# Substitutions in a nanobody against a Streptomyces protein

The target is an allene oxide cyclase barrel-like domain-containing protein from Streptomyces.

Target sequence: MANEVQGHYEVIRLHGDLTGTKRLNDGDPETGVGNKVLITEKLSRNGSKYGFSATMCTQAGGPLKPTPENPTTQLCSGVYNLDNGQVTWQNTLAVTREGVPAPWKTAITGGTGAYENARGYILVNGEKRDYTVYLVRTSSS

Starting nanobody, numbered sequentially: QLQLVESGGGLVQAGGSMRLSCAASRNSRNFFFGWHRQAPGKQRELVAKIDHGDTDYADSVKGRFTISRDNTKNTVYLQMNSLKVEDTAVYYCAAQYILGDQDYWGQGTQVTVSS

Predicted starting complex, target first:
């Protein structure tokens, strides 16, 4: 398996196809704080299945009816379960009724297998559900 | 803002078929979609909904109606077969952003089923 290289990064380009979404409206009924959404996706690389993912976002702040001037704050985390290991990530997002302006970066918080000690970020195009994983290249070991 | 525009309604004989369309102004893959209907003097009711893995239908239309989506065209469809006079209503497309709590609604399209 050969990954694309850009400077100090190995680059993996993924596309997500949603397989499930679940909204849990257990939060504050006035503000929506505490409400969660769970998202699952099939992940492909170069048009072929490469793994799957799960994401959870929790509304941490903001109004029940967000606007661009007063968005919700979503705390999100997830895992890409890929053929050669897992990559974990976490971010916050300012979310409006229209979504999140794309693209945005999310921090890689760790990994397993091929991605043990992973560092870097994921560039997310939320509108297209395209994910570019930028892994800091490690020294040969 | 997401905008939804329904089309395809009109007059049809009982037993006939009709296909409704809902055109979304933005990338539809990030939204839940549903069709609702409201007959005169009645409350609006859910007819069908589609998420990214499942469809669900009201008992009164199950087996006769099919909801589908084409994300390349940002369009959601309702195929209505074996139409009955009781299906006469204004049909509304609804959407909700998968991370949001607020519904978007179209203006509706009239479906009239004559005997």
């Amino acid at each position: 398996m050969a990954n694309e290289v850009q400077g100090h990064y190995e680059v993996i380009r993924l596309h997500g196809d949603l397989t499930g979404t679940k909204r849990l409206n257990d939060g504050d009924p006035e503000t929506g704080v505490g409400n969660k959404v769970l998202i699952t996706e099939k992940l492909s690389r170069n048009g072929s299945k490469y793994g799957f993912s799960a994401t959870m976002c929790t509304q941490a702040g903001g109004p029940l009816k967000p606007t661009p001037e007063n968005p919700t704050t979503q705390l999100c985390s997830g895992v890409y379960n890929l053929d050669n290991g897992q990559v974990t990530w976490q971010n916050t997002l300012a979310v409006t009724r229209e979504g999140v302006p794309a693209p945005w970066k999310t921090a890689i918080t760790g990994g397993t297998g091929a991605y043990e000690n992973a560092r870097g970020y994921i560039l997310v195009n939320g509108e297209k559900r395209d994910y570019t994983v930028y892994l800091v290249r490690t020294s040969s070991s | 803002q997401l905008q939804l525009v329904e089309s395809g309604g009109g007059l049809v004989q009982a037993g006939g078929s009709m296909r409704l369309s809902c055109a979304a102004s933005r990338n539809s893959r990030n939204f839940f979609f549903g069709w609702h209907r409201q007959a005169p003097g009645k409350q609006r009711e859910l007819v069908a909904k589609i998420d990214h893995g499942d469809t669900d239908y009201a008992d009164s239309v199950k087996g006769r109606f099919t909801i589908s989506r084409d994300n390349t065209k940002n369009t959601v469809y309702l195929q209505m077969n074996s139409l009955k006079v009781e299906d006469t209503a204004v049909y509304y497309c609804a959407a909700q952003y998968i991370l949001g709590d607020q519904d978007y609604w179209g203006q509706g399209t009239q479906v009239t089923v004559s005997s």

All structures and binding effects here are computed rather than measured.

Step 1. The substitutions are F31->V/Y104->V. Binder F31 in CDR1 has no lasting contact, while Y104 in CDR3 lies against target R97 and hydrogen-bonds to it. The resulting complex is likely about as tight as that of the parent sequence, the best design so far, which is retained. Neither valine engages the target, but the binder shifts and CDR1 finds new bonds to target E127, perhaps offsetting the loss.

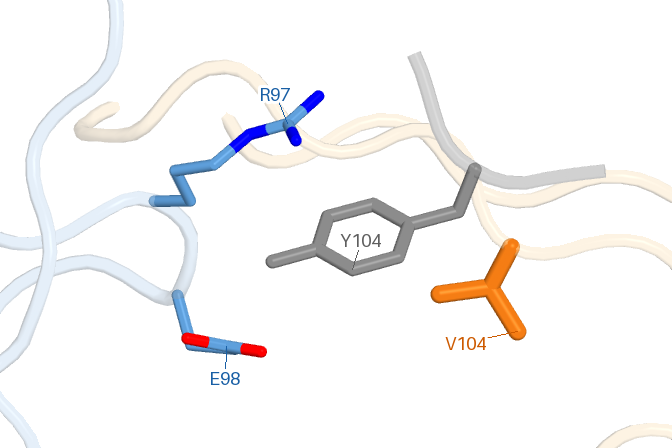
Y104->V near target R97 and E98, with the old side chain gray, the new one orange and target residues blue. Only one of the repeated predictions is pictured each time, with dashes for its possible hydrogen bonds; the discussion ignores those that don't recur across predictions.

Step 2. Q96->W replaces a CDR3 glutamine that hydrogen-bonds to target R23. Predicted affinity stays about the same, and the parent sequence stands. Tryptophan only grazes that arginine, but binder D103 gains contact with target R97, a possible compensation.

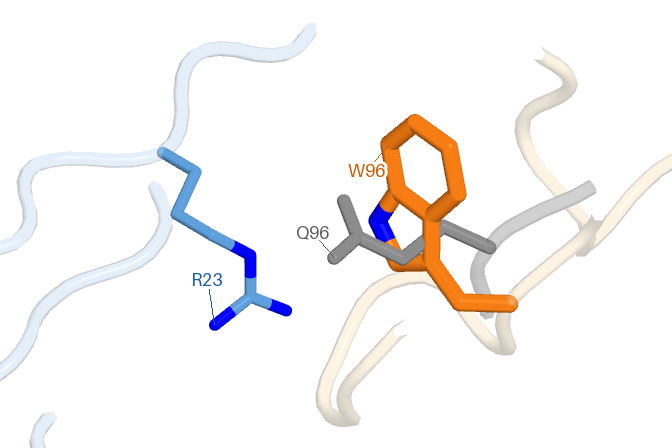
Q96->W beside target R23.

Step 3. D101->E/Q102->D alters CDR3, where D101 only brushes target R23 and its surroundings and Q102 rests on target R97. With this pair, the binder is predicted to hold the target more firmly, and the variant becomes the parent sequence. E101 forms a salt bridge with target R23 and lies against Q59, L64 and T72, while D102 pairs with target K65. Matching acidic side chains to a basic surface probably helps, though neither substitution is tested alone.

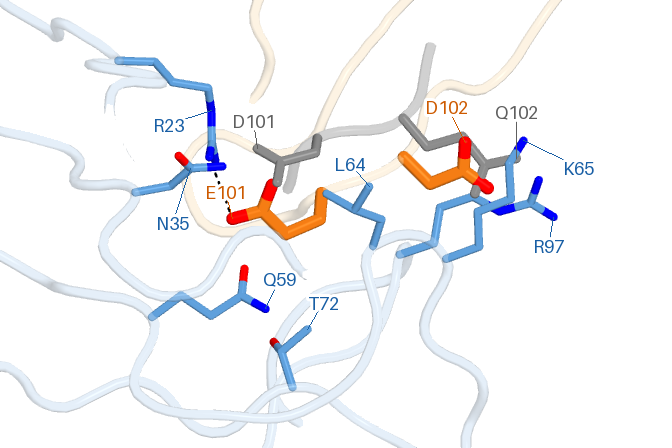
D101->E/Q102->D among target R23, L64, K65 and R97.

Step 4. In F32->L/D51->K, the CDR1 phenylalanine starts out against target T21 and R23, and the CDR2 aspartate scarcely reaches T21. If the pair goes ahead, the parent sequence is expected to be the better binder, so it stays. Leucine makes only glancing contact, and lysine adds little. Lost packing or added positive charge near target R23 could be responsible.

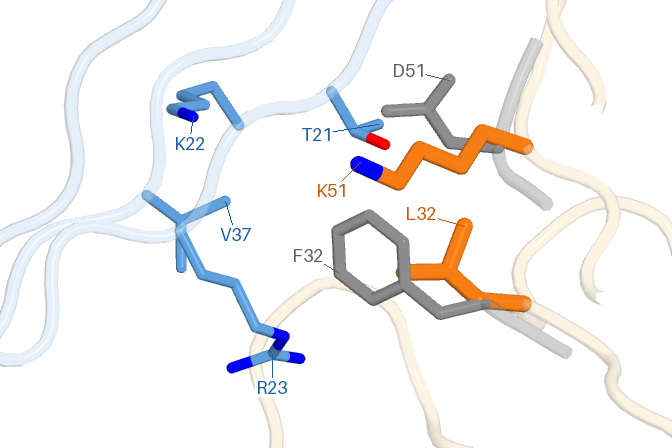
F32->L/D51->K near target T21, K22 and R23.

Step 5. G100->V adds a side chain to a CDR3 residue whose backbone hydrogen-bonds to target R23. Versus the parent sequence, the variant is predicted to bind better and is carried forward. Valine preserves the backbone bond and nestles against target P66, V95, T96 and R97. It probably fills space that glycine leaves empty, burying nonpolar surface without sacrificing an existing interaction.

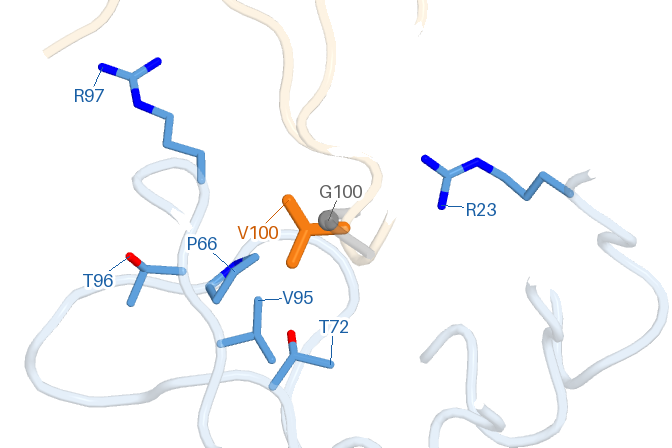
G100->V among target R23, P66, V95, T96 and R97.

Step 6. N30->L/F31->Q changes CDR1. N30 hydrogen-bonds to target R129 and the backbone of G126 and E127, while F31 merely skims target R97. With this modification, predicted affinity falls sharply, and the pair is dropped. Both new residues touch the target only lightly. A leucine side chain cannot replace the amide's hydrogen bonds, a plausible cause, although the glutamine may contribute.

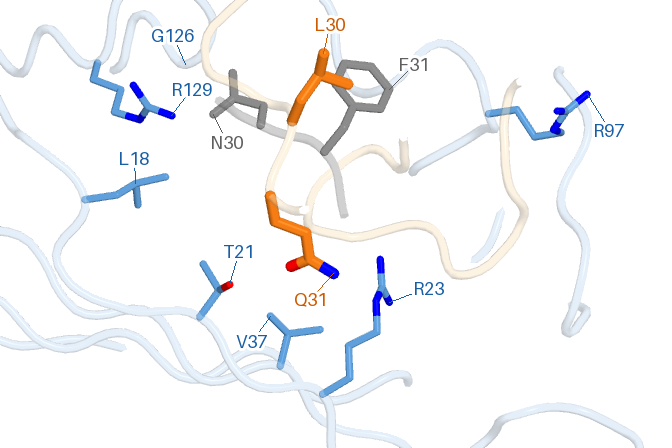
N30->L/F31->Q with target L18, T21, R23, G126 and R129.

Step 7. R26->N/L99->T spans two loops. Binder R26 forms a salt bridge with target E127 and bonds to the E98 backbone, while L99 sits against target V37, C57 and V95. The complex is likely looser than with the parent sequence, which is kept. N26 has no stable partner, and T99 adds a hydrogen bond to target Q74 but leaves C57 and V95. Losing either the charge pair or the hydrophobic cover could explain this.

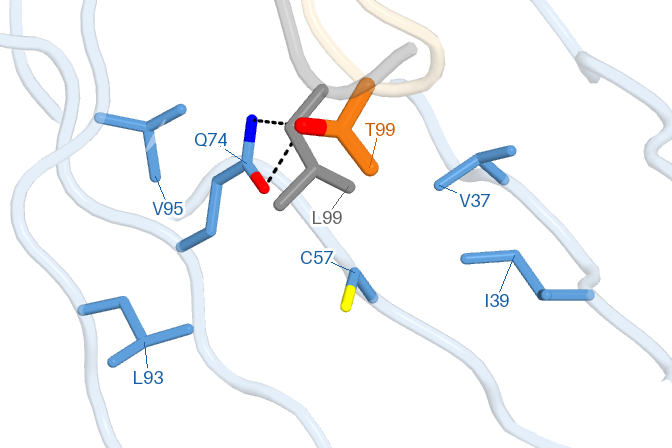
L99->T beside target V37, C57, Q74 and V95.

Step 8. D54->I replaces a CDR2 residue with no persistent target contact. Predicted affinity goes down, so aspartate stays. Isoleucine makes no lasting contact either. Binder N27 and N30 lose bonds to the target E127 backbone, but the local contacts do not explain the result.

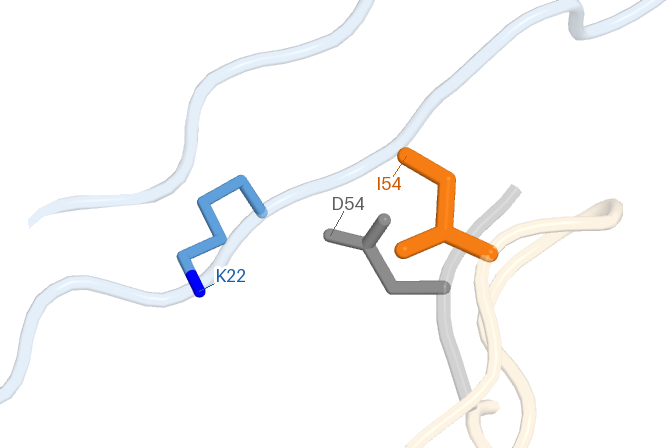
D54->I with target K22.

Step 9. F32->D/V100->E puts acids where F32 meets target T21 and R23 and binder V100 meets target P66 and V95 through R97. With both, the modelled binder holds the target less firmly, and the pair is set aside. D32 hydrogen-bonds to target T21 and forms a salt bridge with R23, while E100 bonds to target T72 but leaves P66. Placing a charge in the valine's partly nonpolar niche may cost more than the new bonds repay.

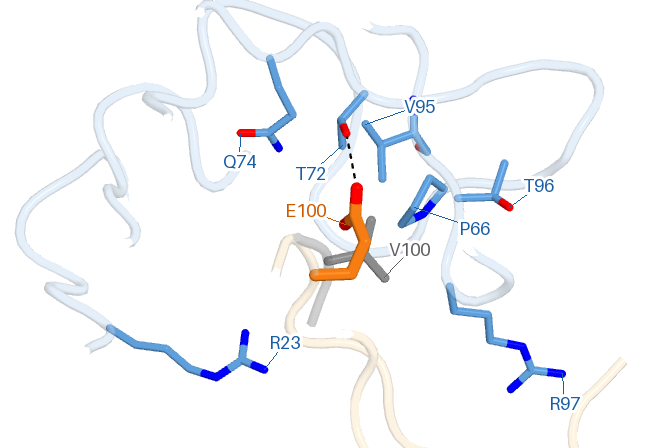
V100->E among target P66, T72, V95 and R97.

Step 10. R29->N/H52->Y replaces a CDR1 arginine lying against target R129 and a CDR2 histidine that contacts target L18 and G20 and hydrogen-bonds to T21. If the pair goes ahead, the parent sequence is predicted to remain the better binder, so nothing changes. N29 hardly reaches the target, and Y52 trades the T21 bond for one to the target L18 backbone. CDR1 also loses two bonds to target E127, so a loosened loop may contribute.

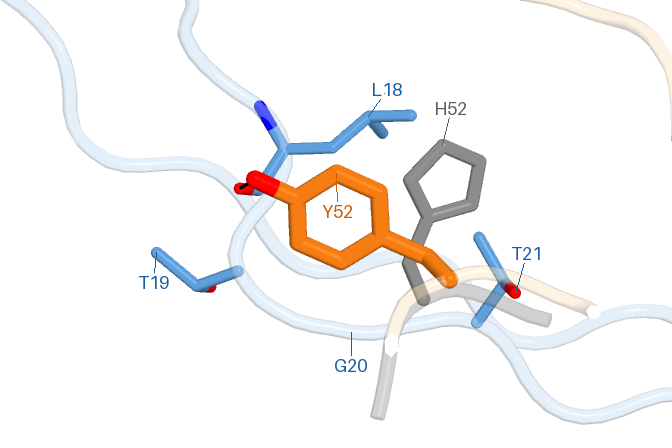
H52->Y along target L18, T19, G20 and T21.

Step 11. D51->H/Y104->D alters an aspartate that grazes target T21 and a tyrosine resting on target R97. Versus the parent sequence, the variant is predicted to bind far worse and is discarded. H51 makes only faint contact, while D104 forms a salt bridge with target R97. Binder N30, F32 and H52 each lose an interaction, suggesting that a new charge pair need not outweigh disturbance elsewhere.

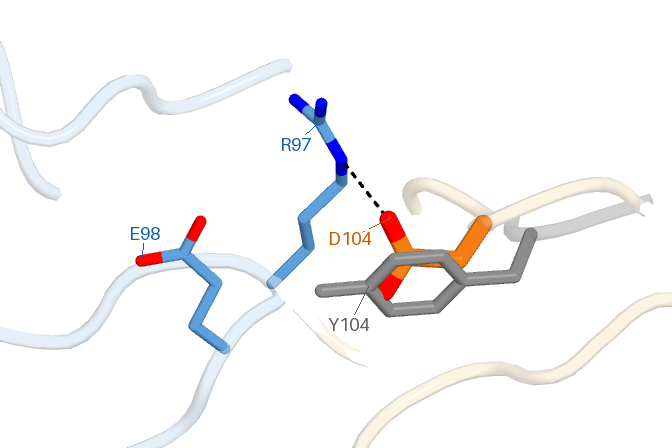
Y104->D near target R97 and E98.

Step 12. F32->H/H52->Y exchanges two rings that both contact target T21, with F32 also reaching R23. So modified, the binder's computed affinity holds roughly steady, and the parent sequence remains. H32 hydrogen-bonds to target T21, and Y52 lies along target L18 through G20. The new histidine may supply the bond that the old one gives up.

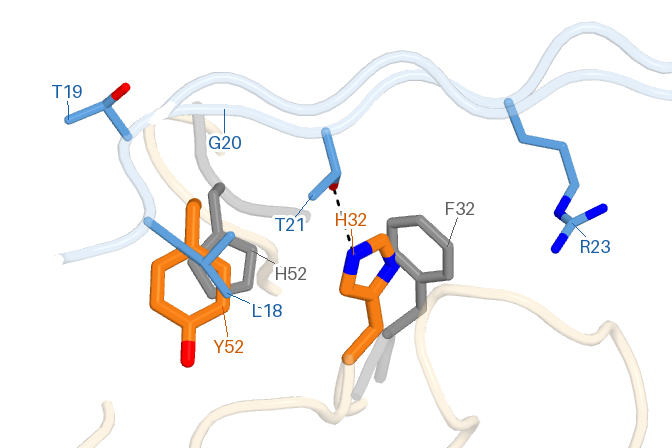
F32->H/H52->Y with target L18, T19, G20, T21 and R23.

Step 13. G53->T/E101->D changes a CDR2 glycine without stable contacts and shortens a glutamate that now touches target R23 and L64 and bonds to N35. The complex is likely little different from that of the parent sequence, which is retained. T53 stays unengaged, while D101 forms a salt bridge with target R23 and a backbone bond to K65. Either acid seems to serve in this background.

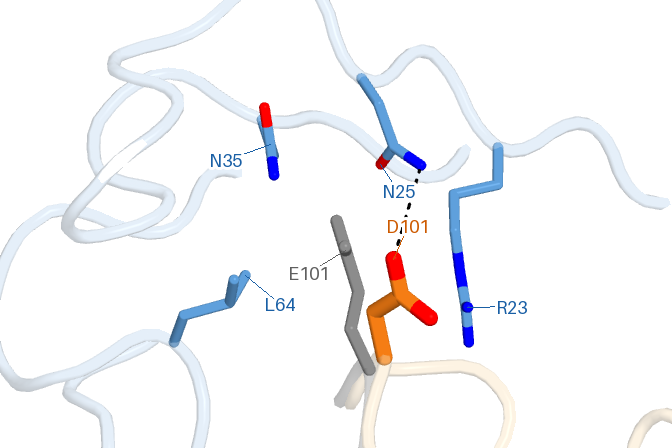
E101->D among target R23, N25, N35 and L64.

Step 14. Y97->Q/L99->M alters CDR3, where Y97 leans on target V95 and G99, and L99 covers target V37, C57 and V95. Predicted affinity goes down, and neither is kept. Binder Q97 retains its backbone bond to target R23 but loses V95. Methionine preserves the hydrophobic contacts but lacks leucine's backbone bond to target Q74. Either loss might matter.

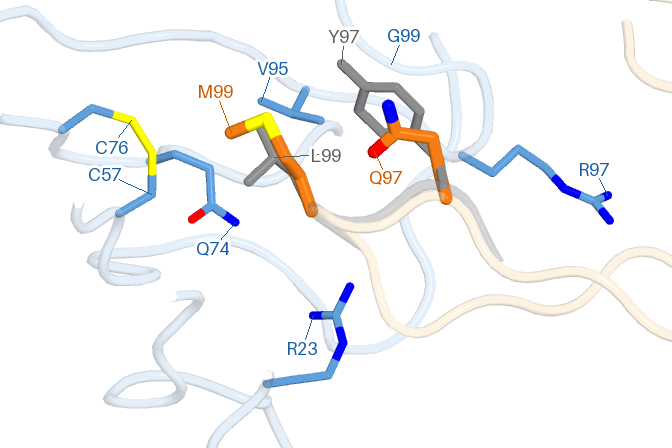
Y97->Q/L99->M with target R23, C57, Q74, V95 and G99.

Step 15. L99->V shortens that same leucine over target V37, C57 and V95. With valine, the binder is expected to hold the target less firmly, so leucine stays. Valine touches target V37 and Q74 but loses C57, V95 and the backbone bond. This lone substitution suggests that the patch needs reach as well as hydrophobicity.

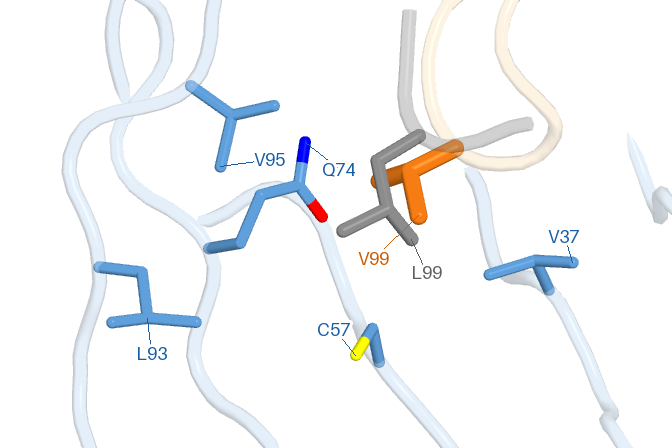
L99->V beside target V37, C57, Q74 and V95.

Step 16. F32->D/D103->P replaces the ring against target T21 and R23 and a CDR3 aspartate whose backbone bonds to target R97. If the pair goes ahead, the parent sequence is predicted to be outperformed, and so both are adopted. D32 again bonds to target T21 and pairs with R23, while proline keeps the backbone bond and may stiffen the loop. Credit cannot be divided, but the result points toward V100->E as the liability in step 9.

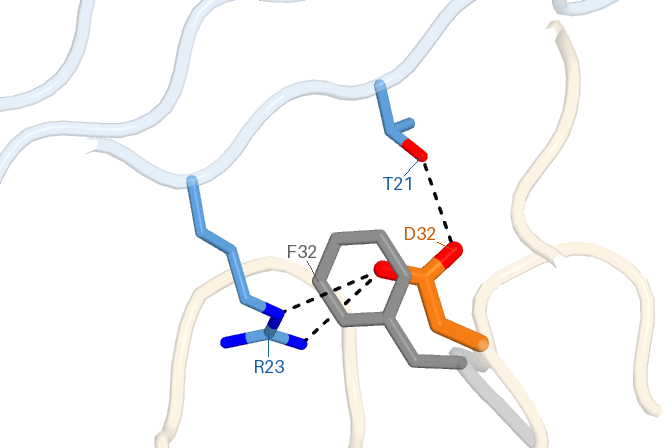
F32->D beside target T21 and R23.

The best design overall carries F32->D/G100->V/D101->E/Q102->D/D103->P. Its interface is modelled with confidence, and it is predicted to bind far better than the starting nanobody.

Final sequence: QLQLVESGGGLVQAGGSMRLSCAASRNSRNFDFGWHRQAPGKQRELVAKIDHGDTDYADSVKGRFTISRDNTKNTVYLQMNSLKVEDTAVYYCAAQYILVEDPYWGQGTQVTVSS

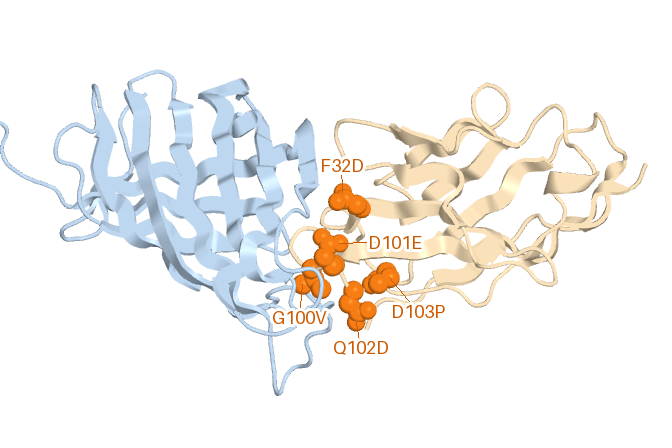
The final complex, with the target pale blue, the binder pale orange and the substituted side chains as orange spheres.

Against this target, the predictions favor a CDR3 with a hydrophobic center next to acidic residues. Binder L99 covers target V37, C57 and V95, and valine at binder position 100, the only gain isolated by a single substitution, fits beside target P66. Acids at binder positions 101 and 102 face target R23, K65 and R97, and aspartate at 32, favored together with proline at 103, gives R23 another partner. The favored designs also keep binder R26, R29 and N30 against target E98 and G126 through R129, although these were only changed in pairs.

The predictions argue against shortening binder L99 or putting isoleucine at 54 and, less certainly, against a charge at 100, a nonpolar residue at 30, or lysine or histidine at 51. An added salt bridge does not by itself ensure better predicted binding, especially when existing packing and hydrogen bonds are lost along the way.